# Mutating a nanobody against a helix-turn-helix domain protein

The target was a helix-turn-helix domain protein from *Posidoniimonas corsicana*. The site on it combined helical surface bearing exposed tryptophans with neighbouring loops, including a stretch near the C-terminal end of the sequence used.

Target sequence: MVAPLIALAAAIAPPPIEPPPFNRKSLAERWGVNERTIDAWIASRKIHAVRLGHQVRISYAEVLRAEAEGIATC

Starting nanobody (VHH) sequence: QVQLVESGGGLVRPGGSLRLSCAASGSTFGINVMGWYRQAPGKQRELVARITRGGSTAYADSVKGRFTISRDNAKNAVYLQMNSLKPEDTAVYYCNALKRGYDDSLYWGQGTQVTVSS

A model of the two together, with the target as the first chain:
């Protein structure tokens, strides 16, 4: 009667456990790029970031968007 | 624009092997670094292995000695030979490519499922 929800959930996997917001360093580590590259993408608005005092914050939603769409030059 | 297409995923028993392939197409001039990442259900995407155009490699500690990354620069293709597979290697595996230029570009594939299960 009960179909295994695990198999259906694997097809429509739940989002990952909500990670803390990314900063320049953690995003650079995730994508295997220099922090300078992250800075350039933020400055050119290819990645959306919010400043909280001296800190730069990139939401998980923005990281997922960039991974799905890629970061390309026009 | 660059398109990345992964292949080679599937279901395999523990201890088995799989070879993943990723081919880049489109405007591929300037691709410097290619890599493999994985995301297990409920976990964050993590680096598995990466390789530069010159052949320099880096691996996650959890896969060293079991996985080997290689690339064919002429085809802009990257490969991941996965040996001694364990259930904890179960994940969607994504290829990526960093393209150098006036501005850098980063592209990801749509992923290929690897399932290691009895």
């Amino acid at each position: 009667m009960v179909a295994p929800l695990i198999a259906l959930a694997a097809a429509i996997a739940p989002p990952p456990i909500e990670p803390p917001p990314f900063n320049r360093k953690s995003l650079a580590e995730r994508w295997g790029v220099n922090e300078r590259t992250i800075d350039a993408w933020i400055a050119s608005r290819k990645i959306h970031a919010v400043r909280l005092g001296h800190q730069v914050r990139i939401s998980y939603a923005e990281v997922l968007r960039a991974e799905a769409e890629g970061i390309a030059t026009c | 624009q660059v398109q990345l297409v992964e292949s080679g995923g599937g279901l395999v028993r523990p201890g088995g092997s799989l070879r993943l392939s990723c081919a880049a197409s489109g405007s591929t001039f300037g691709i410097n670094v290619m890599g493999w990442y994985r995301q297990a259900p409920g976990k964050q995407r993590e680096l598995v292995a990466r390789i530069t155009r010159g052949g320099s490699t880096a691996y996650a500690d959890s896969v060293k000695g079991r996985f080997t990354i290689s690339r064919d620069n002429a085809k802009n293709a990257v490969y991941l030979q996965m040996n001694s597979l364990k259930p904890e290697d179960t994940a969607v595996y994504y290829c990526n490519a960093l393209k150098r230029g006036y501005d850098d570009s980063l592209y990801w594939g749509q992923g290929t499922q690897v399932t290691v299960s009895s």

All structures and effects on binding described here were predicted by a model, and none was measured in a laboratory. Residues are numbered sequentially along each chain, not by an antibody scheme.

In the starting design, the binder's CDR3 lay across target W31 and W41 and ran alongside the target loop from I71 to T73. The binder's framework also took part: Y37 hydrogen-bonded to the backbone of target W31, Q44 reached target I17, P19, R30 and Y60, R45 formed a salt bridge with target E67, and W108 rested against target W31 and E67. Each step mutated the parent, meaning the best design so far, and was compared with it.

## 1. R50H

Binder R50, in CDR2, only grazed target G32 and was changed to histidine. Predicted affinity was far lower, and the starting design remained the parent. The model could not place the variant reliably, and the arginine's marginal contact did not explain so large a loss.

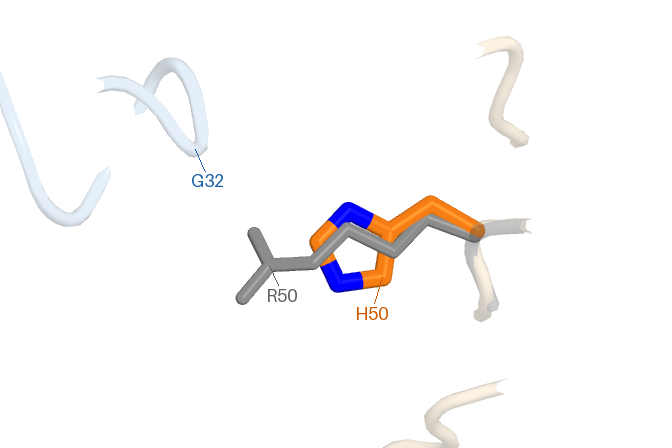
R50H is overlaid on the parent's pose near target G32, with the old side chain in gray, the new one in orange and the target in blue. These views use one predicted model apiece and draw its polar contacts as dashes; the text follows the consensus of the predictions, so the two can differ.

## 2. S105V

Valine replaced binder S105, a CDR3 residue that hydrogen-bonded to the backbone of target T73. By the model, this variant was much less likely to bind, and it was dropped. No dependable pose emerged. Valine has no polar group in its side chain, so losing that hydrogen bond was a plausible cause.

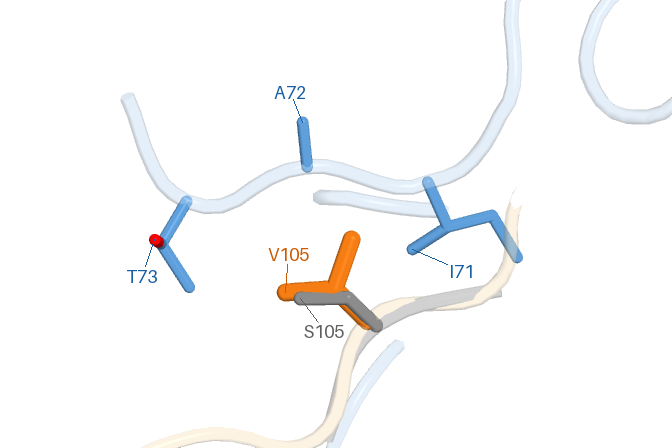
S105V is shown beside target I71, A72 and T73.

## 3. L98Y

Binder L98, which lay against target V33 and W41 from CDR3, became tyrosine. Predicted affinity was essentially unchanged, so the parent kept leucine. The tyrosine preserved those contacts and added target T37, while binder S105 came to touch target A72. There seemed to be room for a ring here, although the extra contact brought no clear benefit.

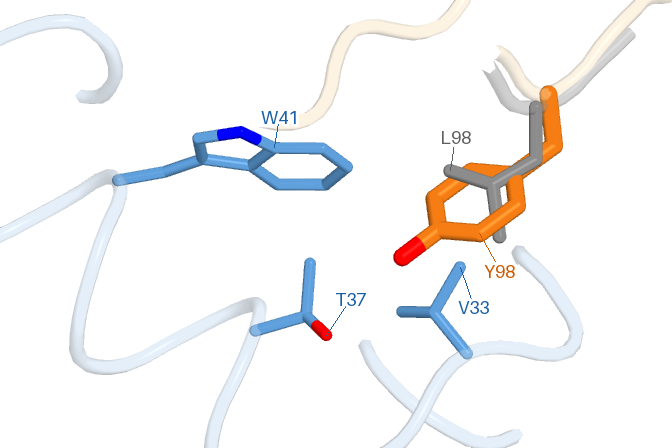
L98Y is shown with target V33, T37 and W41.

## 4. S105L

Binder S105, with its hydrogen bond to the target T73 backbone, was next changed to leucine. The mutation was expected to hurt binding severely and was not kept. The model found no convincing placement. As with valine, a hydrocarbon side chain apparently could not stand in for a polar one beside this loop.

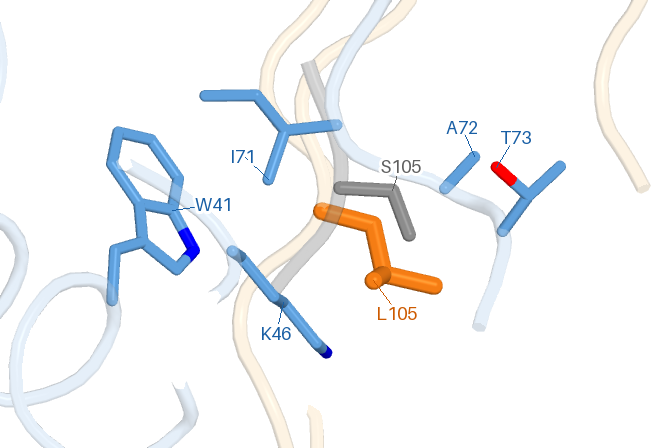
S105L is shown among target W41, K46, I71, A72 and T73.

## 5. Y107H

In CDR3, binder Y107 rested on target A72 and was replaced by histidine. Predicted affinity fell sharply, and tyrosine stayed. The complex was too uncertain for new contacts to be assigned. The smaller, more polar ring may have been a poorer partner for the alanine's methyl group, or a poorer support for CDR3 itself.

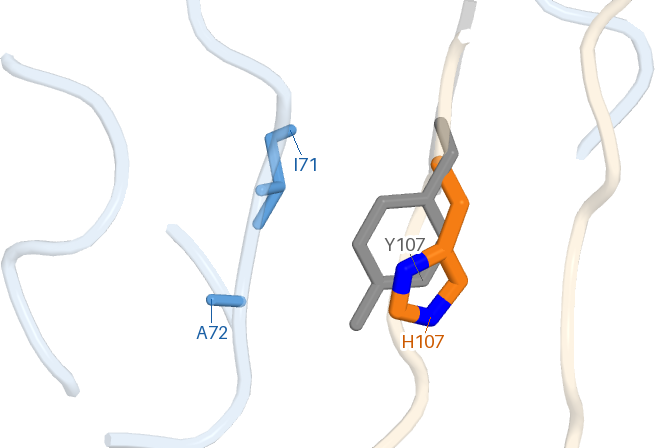
Y107H is shown next to target I71 and A72.

## 6. R50L

Leucine was tried in place of binder R50, which made only glancing contact with target G32. The model rated the variant far less likely to bind, leaving the parent unchanged. Again there was no reliable pose. Since histidine and leucine both fared badly, arginine may have contributed through its charge or by supporting nearby binder residues, though the contacts established neither role.

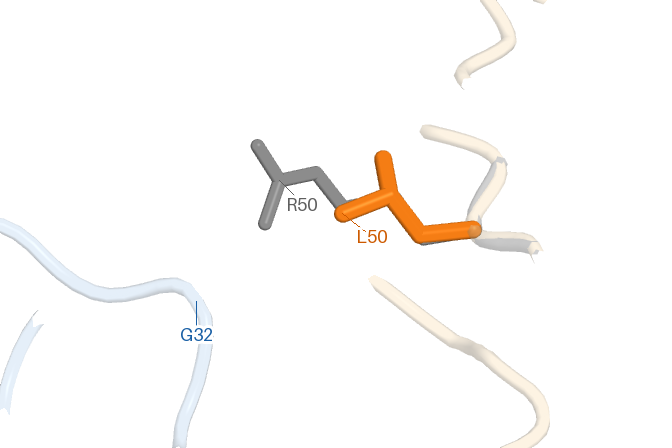
R50L is overlaid on the parent's pose near target G32.

## 7. S105E

Glutamate replaced binder S105, the serine hydrogen-bonded to the backbone of target T73. Predicted affinity was higher, and this variant became the parent.

Binder E105 kept the bond to that backbone, added a hydrogen bond to the target T73 side chain, and lay against target A72 and T73. Glutamate has a short hydrocarbon stem for packing and a carboxylate that accepts hydrogen bonds. That combination probably suited the loop better than serine's short reach or the purely nonpolar side chains of valine and leucine.

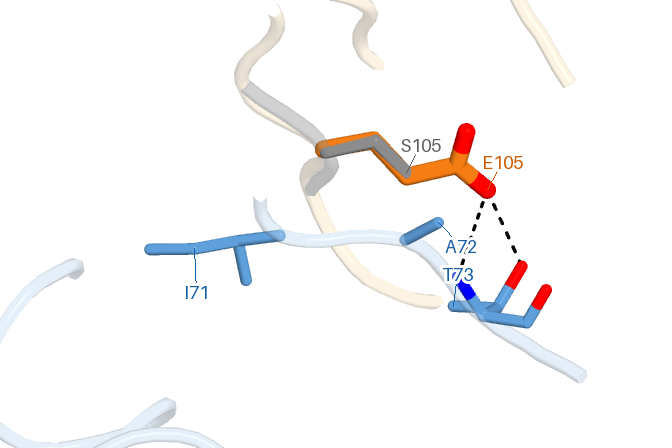
S105E is shown alongside target I71, A72 and T73.

## 8. D104Q

Binder D104, in CDR3, hydrogen-bonded through its backbone to target W41 and was changed to glutamine. The mutation was expected to hurt binding, so aspartate was retained.

The glutamine kept the backbone bond and touched target T37. Elsewhere, binder Y37 lost its hydrogen bond to the target W31 backbone, and binder R45 no longer packed against target E67. The longer, neutral side chain may have shifted the binder enough to loosen these framework contacts.

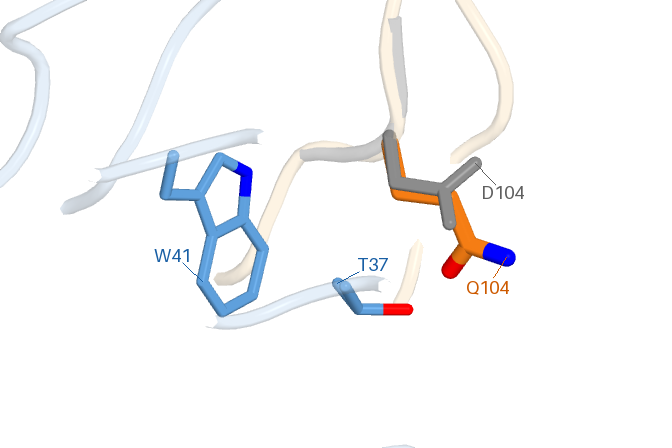
D104Q is shown with target T37 and W41.

## 9. Y107P

Proline was substituted for binder Y107, which sat against target A72. Predicted affinity was lower, and the variant was set aside. The binder adopted a different pose, in which P107 had no consistent contact with the target. This again suggested that tyrosine helped to seat CDR3, although the contacts did not explain why proline cost less than histidine.

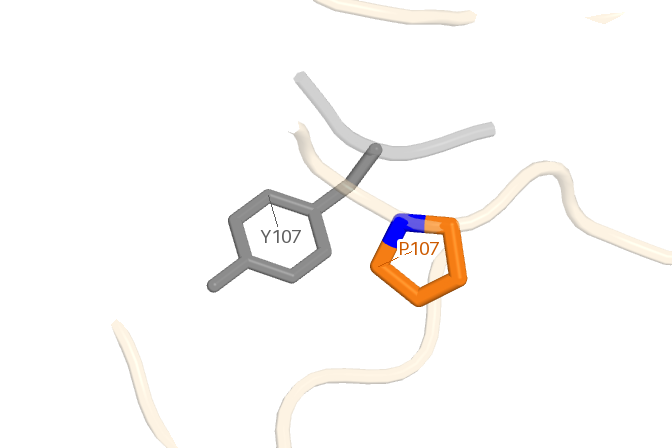
Y107P is shown with the parent overlaid on the variant's pose and no target residue near enough to draw.

## 10. D103E and L106I

This step changed two CDR3 residues. Binder D103, which formed a salt bridge with target K46 and touched target T73, became glutamate. Binder L106, which lay on target W31 and W41 and shared a backbone-to-backbone hydrogen bond with target I71, became isoleucine. By the model, the double mutant was more likely to bind, and both mutations joined S105E in the parent.

Binder E103 kept the earlier contacts, reached target W41 and hydrogen-bonded to target S44. Binder I106 preserved leucine's contacts and also packed against target I71. Nearby, binder D104 gained a hydrogen bond to target T37, while binder E105 lost its bond to the target T73 backbone. The longer acid and the differently branched hydrocarbon could each have improved the fit, but neither was tested alone.

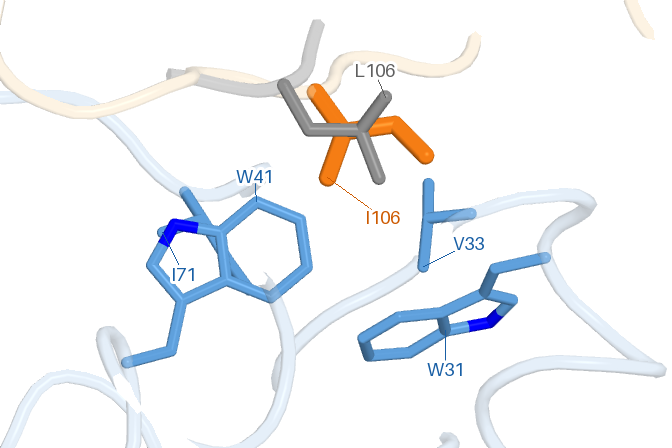
L106I is shown among target W31, V33, W41 and I71.

## 11. D104Q

Glutamine was tried again at binder D104, which now touched and hydrogen-bonded to target T37 as well as bonding through its backbone to target W41. This time predicted affinity was far lower, and the parent stood. The model produced no trustworthy pose. The penalty may have exceeded that of step 8 because the aspartate now had a hydrogen bond with target T37 to lose.

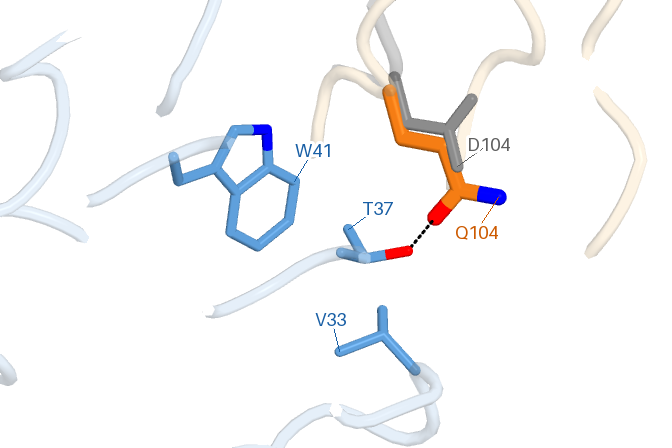
D104Q is shown near target V33, T37 and W41.

## 12. R53S

Binder R53, a CDR2 residue without any persistent target contact, was changed to serine. The variant was about as likely to bind as the parent, by the model, and was not adopted. Serine did not engage the target either, which suggested that size and charge mattered little at this position.

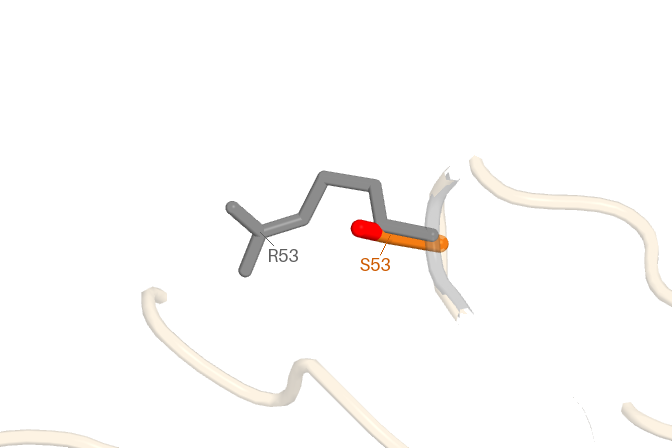
R53S is shown with no target residue close enough to draw.

## 13. I106V

Binder I106 nestled against target W31, W41 and I71 and hydrogen-bonded to the last of these, backbone to backbone. It was shortened to valine. The mutation was expected to hurt binding greatly and was discarded. The variant could not be placed with confidence. Valine keeps isoleucine's branching but has one carbon fewer, so it was probably too small to fill a hydrophobic patch that both leucine and isoleucine had covered.

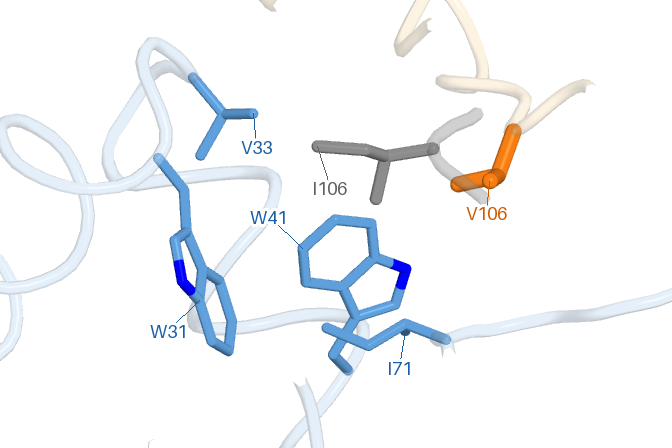
I106V is shown with target W31, V33, W41 and I71.

## 14. D104S

Serine replaced binder D104, the hydrogen-bonding partner of target T37 and, through its backbone, of target W41. Predicted affinity dropped steeply, and aspartate again stayed. No reliable complex was obtained. Neither a shorter nor a longer neutral polar residue had substituted well, which pointed to a need for aspartate's charge, its geometry, or both.

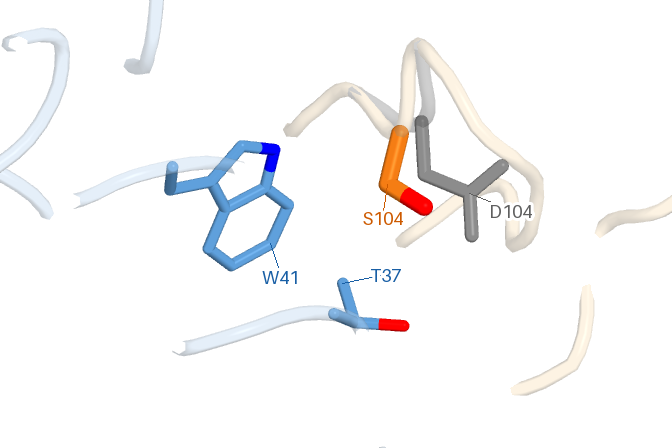
D104S is shown beside target T37 and W41.

## 15. I106D and Y107F

Binder I106, in contact with target W31, W41 and I71, became aspartate, while binder Y107, on target A72, became phenylalanine. The model judged this variant much less likely to bind, and neither mutation was kept. Its pose remained unresolved. Placing a short, charged side chain on a hydrophobic surface seemed the likelier cause, but the effect of removing the tyrosine hydroxyl could not be separated from it.

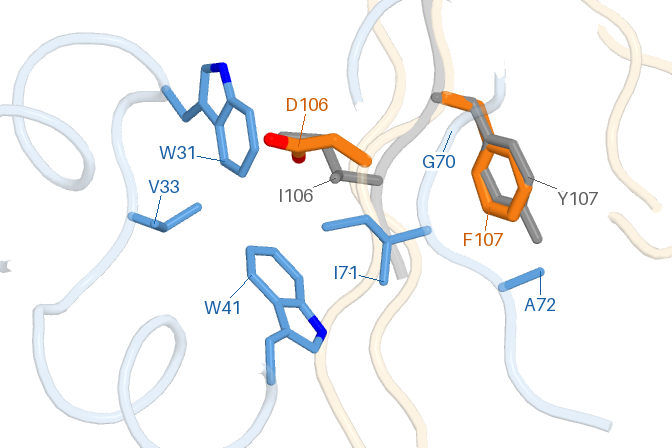
I106D and Y107F are overlaid on the parent's pose near target W31, W41, I71 and A72.

## 16. L98Y and Y107S

Tyrosine replaced binder L98, which in this parent touched target V33, and serine replaced binder Y107, which touched target A72. Together they gave a far lower predicted affinity, so the parent was retained. The model did not settle on a pose. L98Y alone had been neutral in step 3, whereas single replacements of Y107 had been unfavorable. This made Y107S the more probable cause, although those tests had used earlier parents.

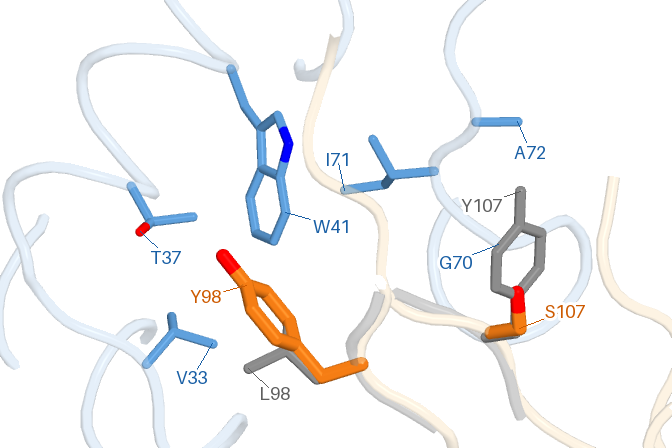
L98Y and Y107S are overlaid on the parent's pose near target V33, T37, W41 and A72.

## 17. V33R

The binder's own V33, in CDR1, had no lasting contact with the target and was changed to arginine. The mutation was expected to help binding, and the variant became the parent.

Binder R33 hydrogen-bonded to the backbone of target W31 and G32, where a helix gave way to a loop. Backbone carbonyls at the end of a helix often lack partners within the protein. Arginine's long side chain, tipped with hydrogen-bond donors, probably bridged a gap that valine could not.

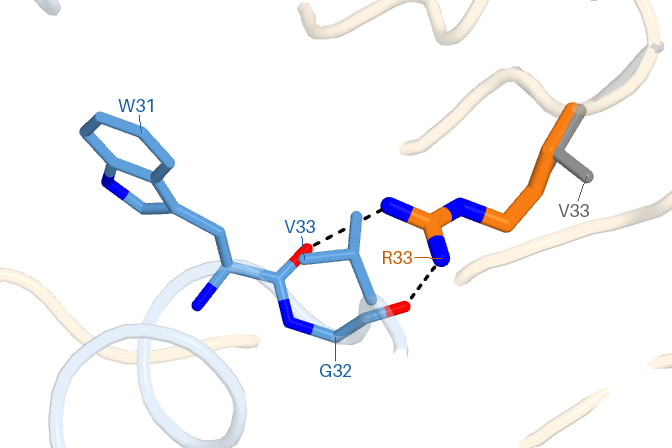
Binder mutation V33R is shown with target W31, G32 and V33.

## 18. R33Y

Binder R33, hydrogen-bonded to the backbone of target W31 and G32, was replaced by tyrosine. Predicted affinity was much lower, and arginine was kept.

The tyrosine merely brushed target W31, G32 and V33. Binder Q44 also lost its packing against target Y60, binder L98 its packing against target V33, and binder D104 its hydrogen bond to target T37. The rigid ring apparently could not reproduce arginine's bonds and, unlike the small valine, may have pushed other parts of the interface out of place.

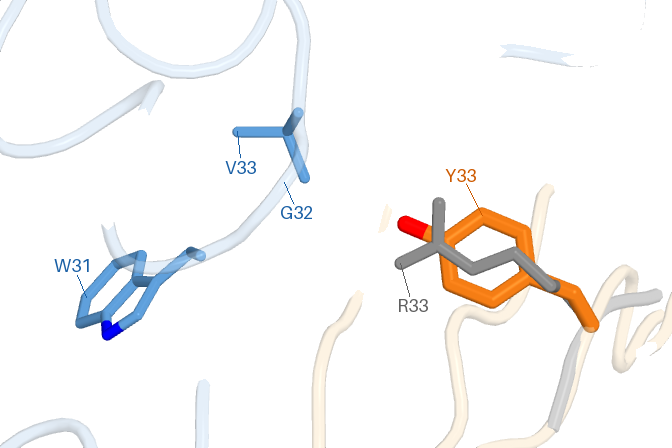
R33Y is shown near target W31, G32 and V33, with the parent overlaid on the variant's pose.

## The best design

The best design was the one from step 17, carrying V33R, D103E, S105E and L106I. Its predicted affinity was far higher than that of the starting design, and its interface was modelled with confidence.

Final sequence: QVQLVESGGGLVRPGGSLRLSCAASGSTFGINRMGWYRQAPGKQRELVARITRGGSTAYADSVKGRFTISRDNAKNAVYLQMNSLKPEDTAVYYCNALKRGYEDEIYWGQGTQVTVSS

In this complex, binder Q1 also touched target A72, and binder Y37 hydrogen-bonded to the backbone of target R30 and W31. Binder E103 retained its contacts with target W41, S44 and T73, but its salt bridge to target K46 was no longer seen.

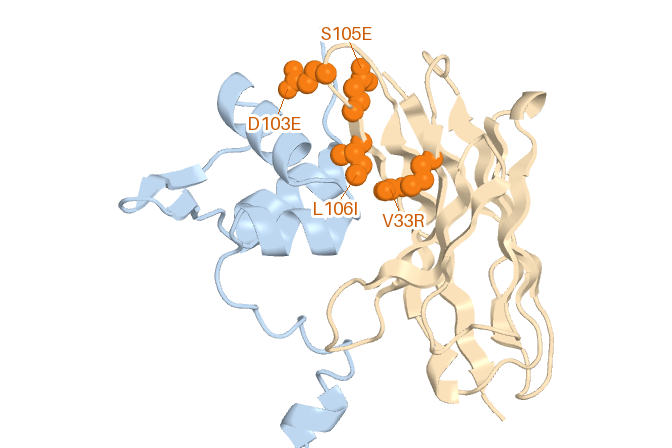
The whole final complex is shown with the target in pale blue, the binder in pale orange and the side chains that differ from the start as orange spheres.

## What the predictions favored for this target

The predictions favored a hydrophobic centre on target W31 and W41, surrounded by well-placed polar groups. Binder position 106 called for a nonpolar side chain the size of isoleucine or leucine, with its backbone paired to target I71. Around it, the model preferred binder D104 against target T37, binder E105 against target T73 and binder Y107 over target A72. Glutamate at binder position 103 and isoleucine at 106 were favored as a pair.

Outside CDR3, arginine was preferred at binder position 33, where it reached the target backbone, and at 50, for reasons the contacts did not reveal. Binder framework residues Y37, Q44, R45 and W108 carried much of the remaining interface, but no alternatives to them were tried.

The predictions argued against nonpolar residues at binder position 105, neutral replacements at 104, a smaller or probably a charged side chain at 106, tyrosine at 33, and the loss of binder R50 or Y107. The single mutations L98Y and R53S were tolerated but offered no predicted gain.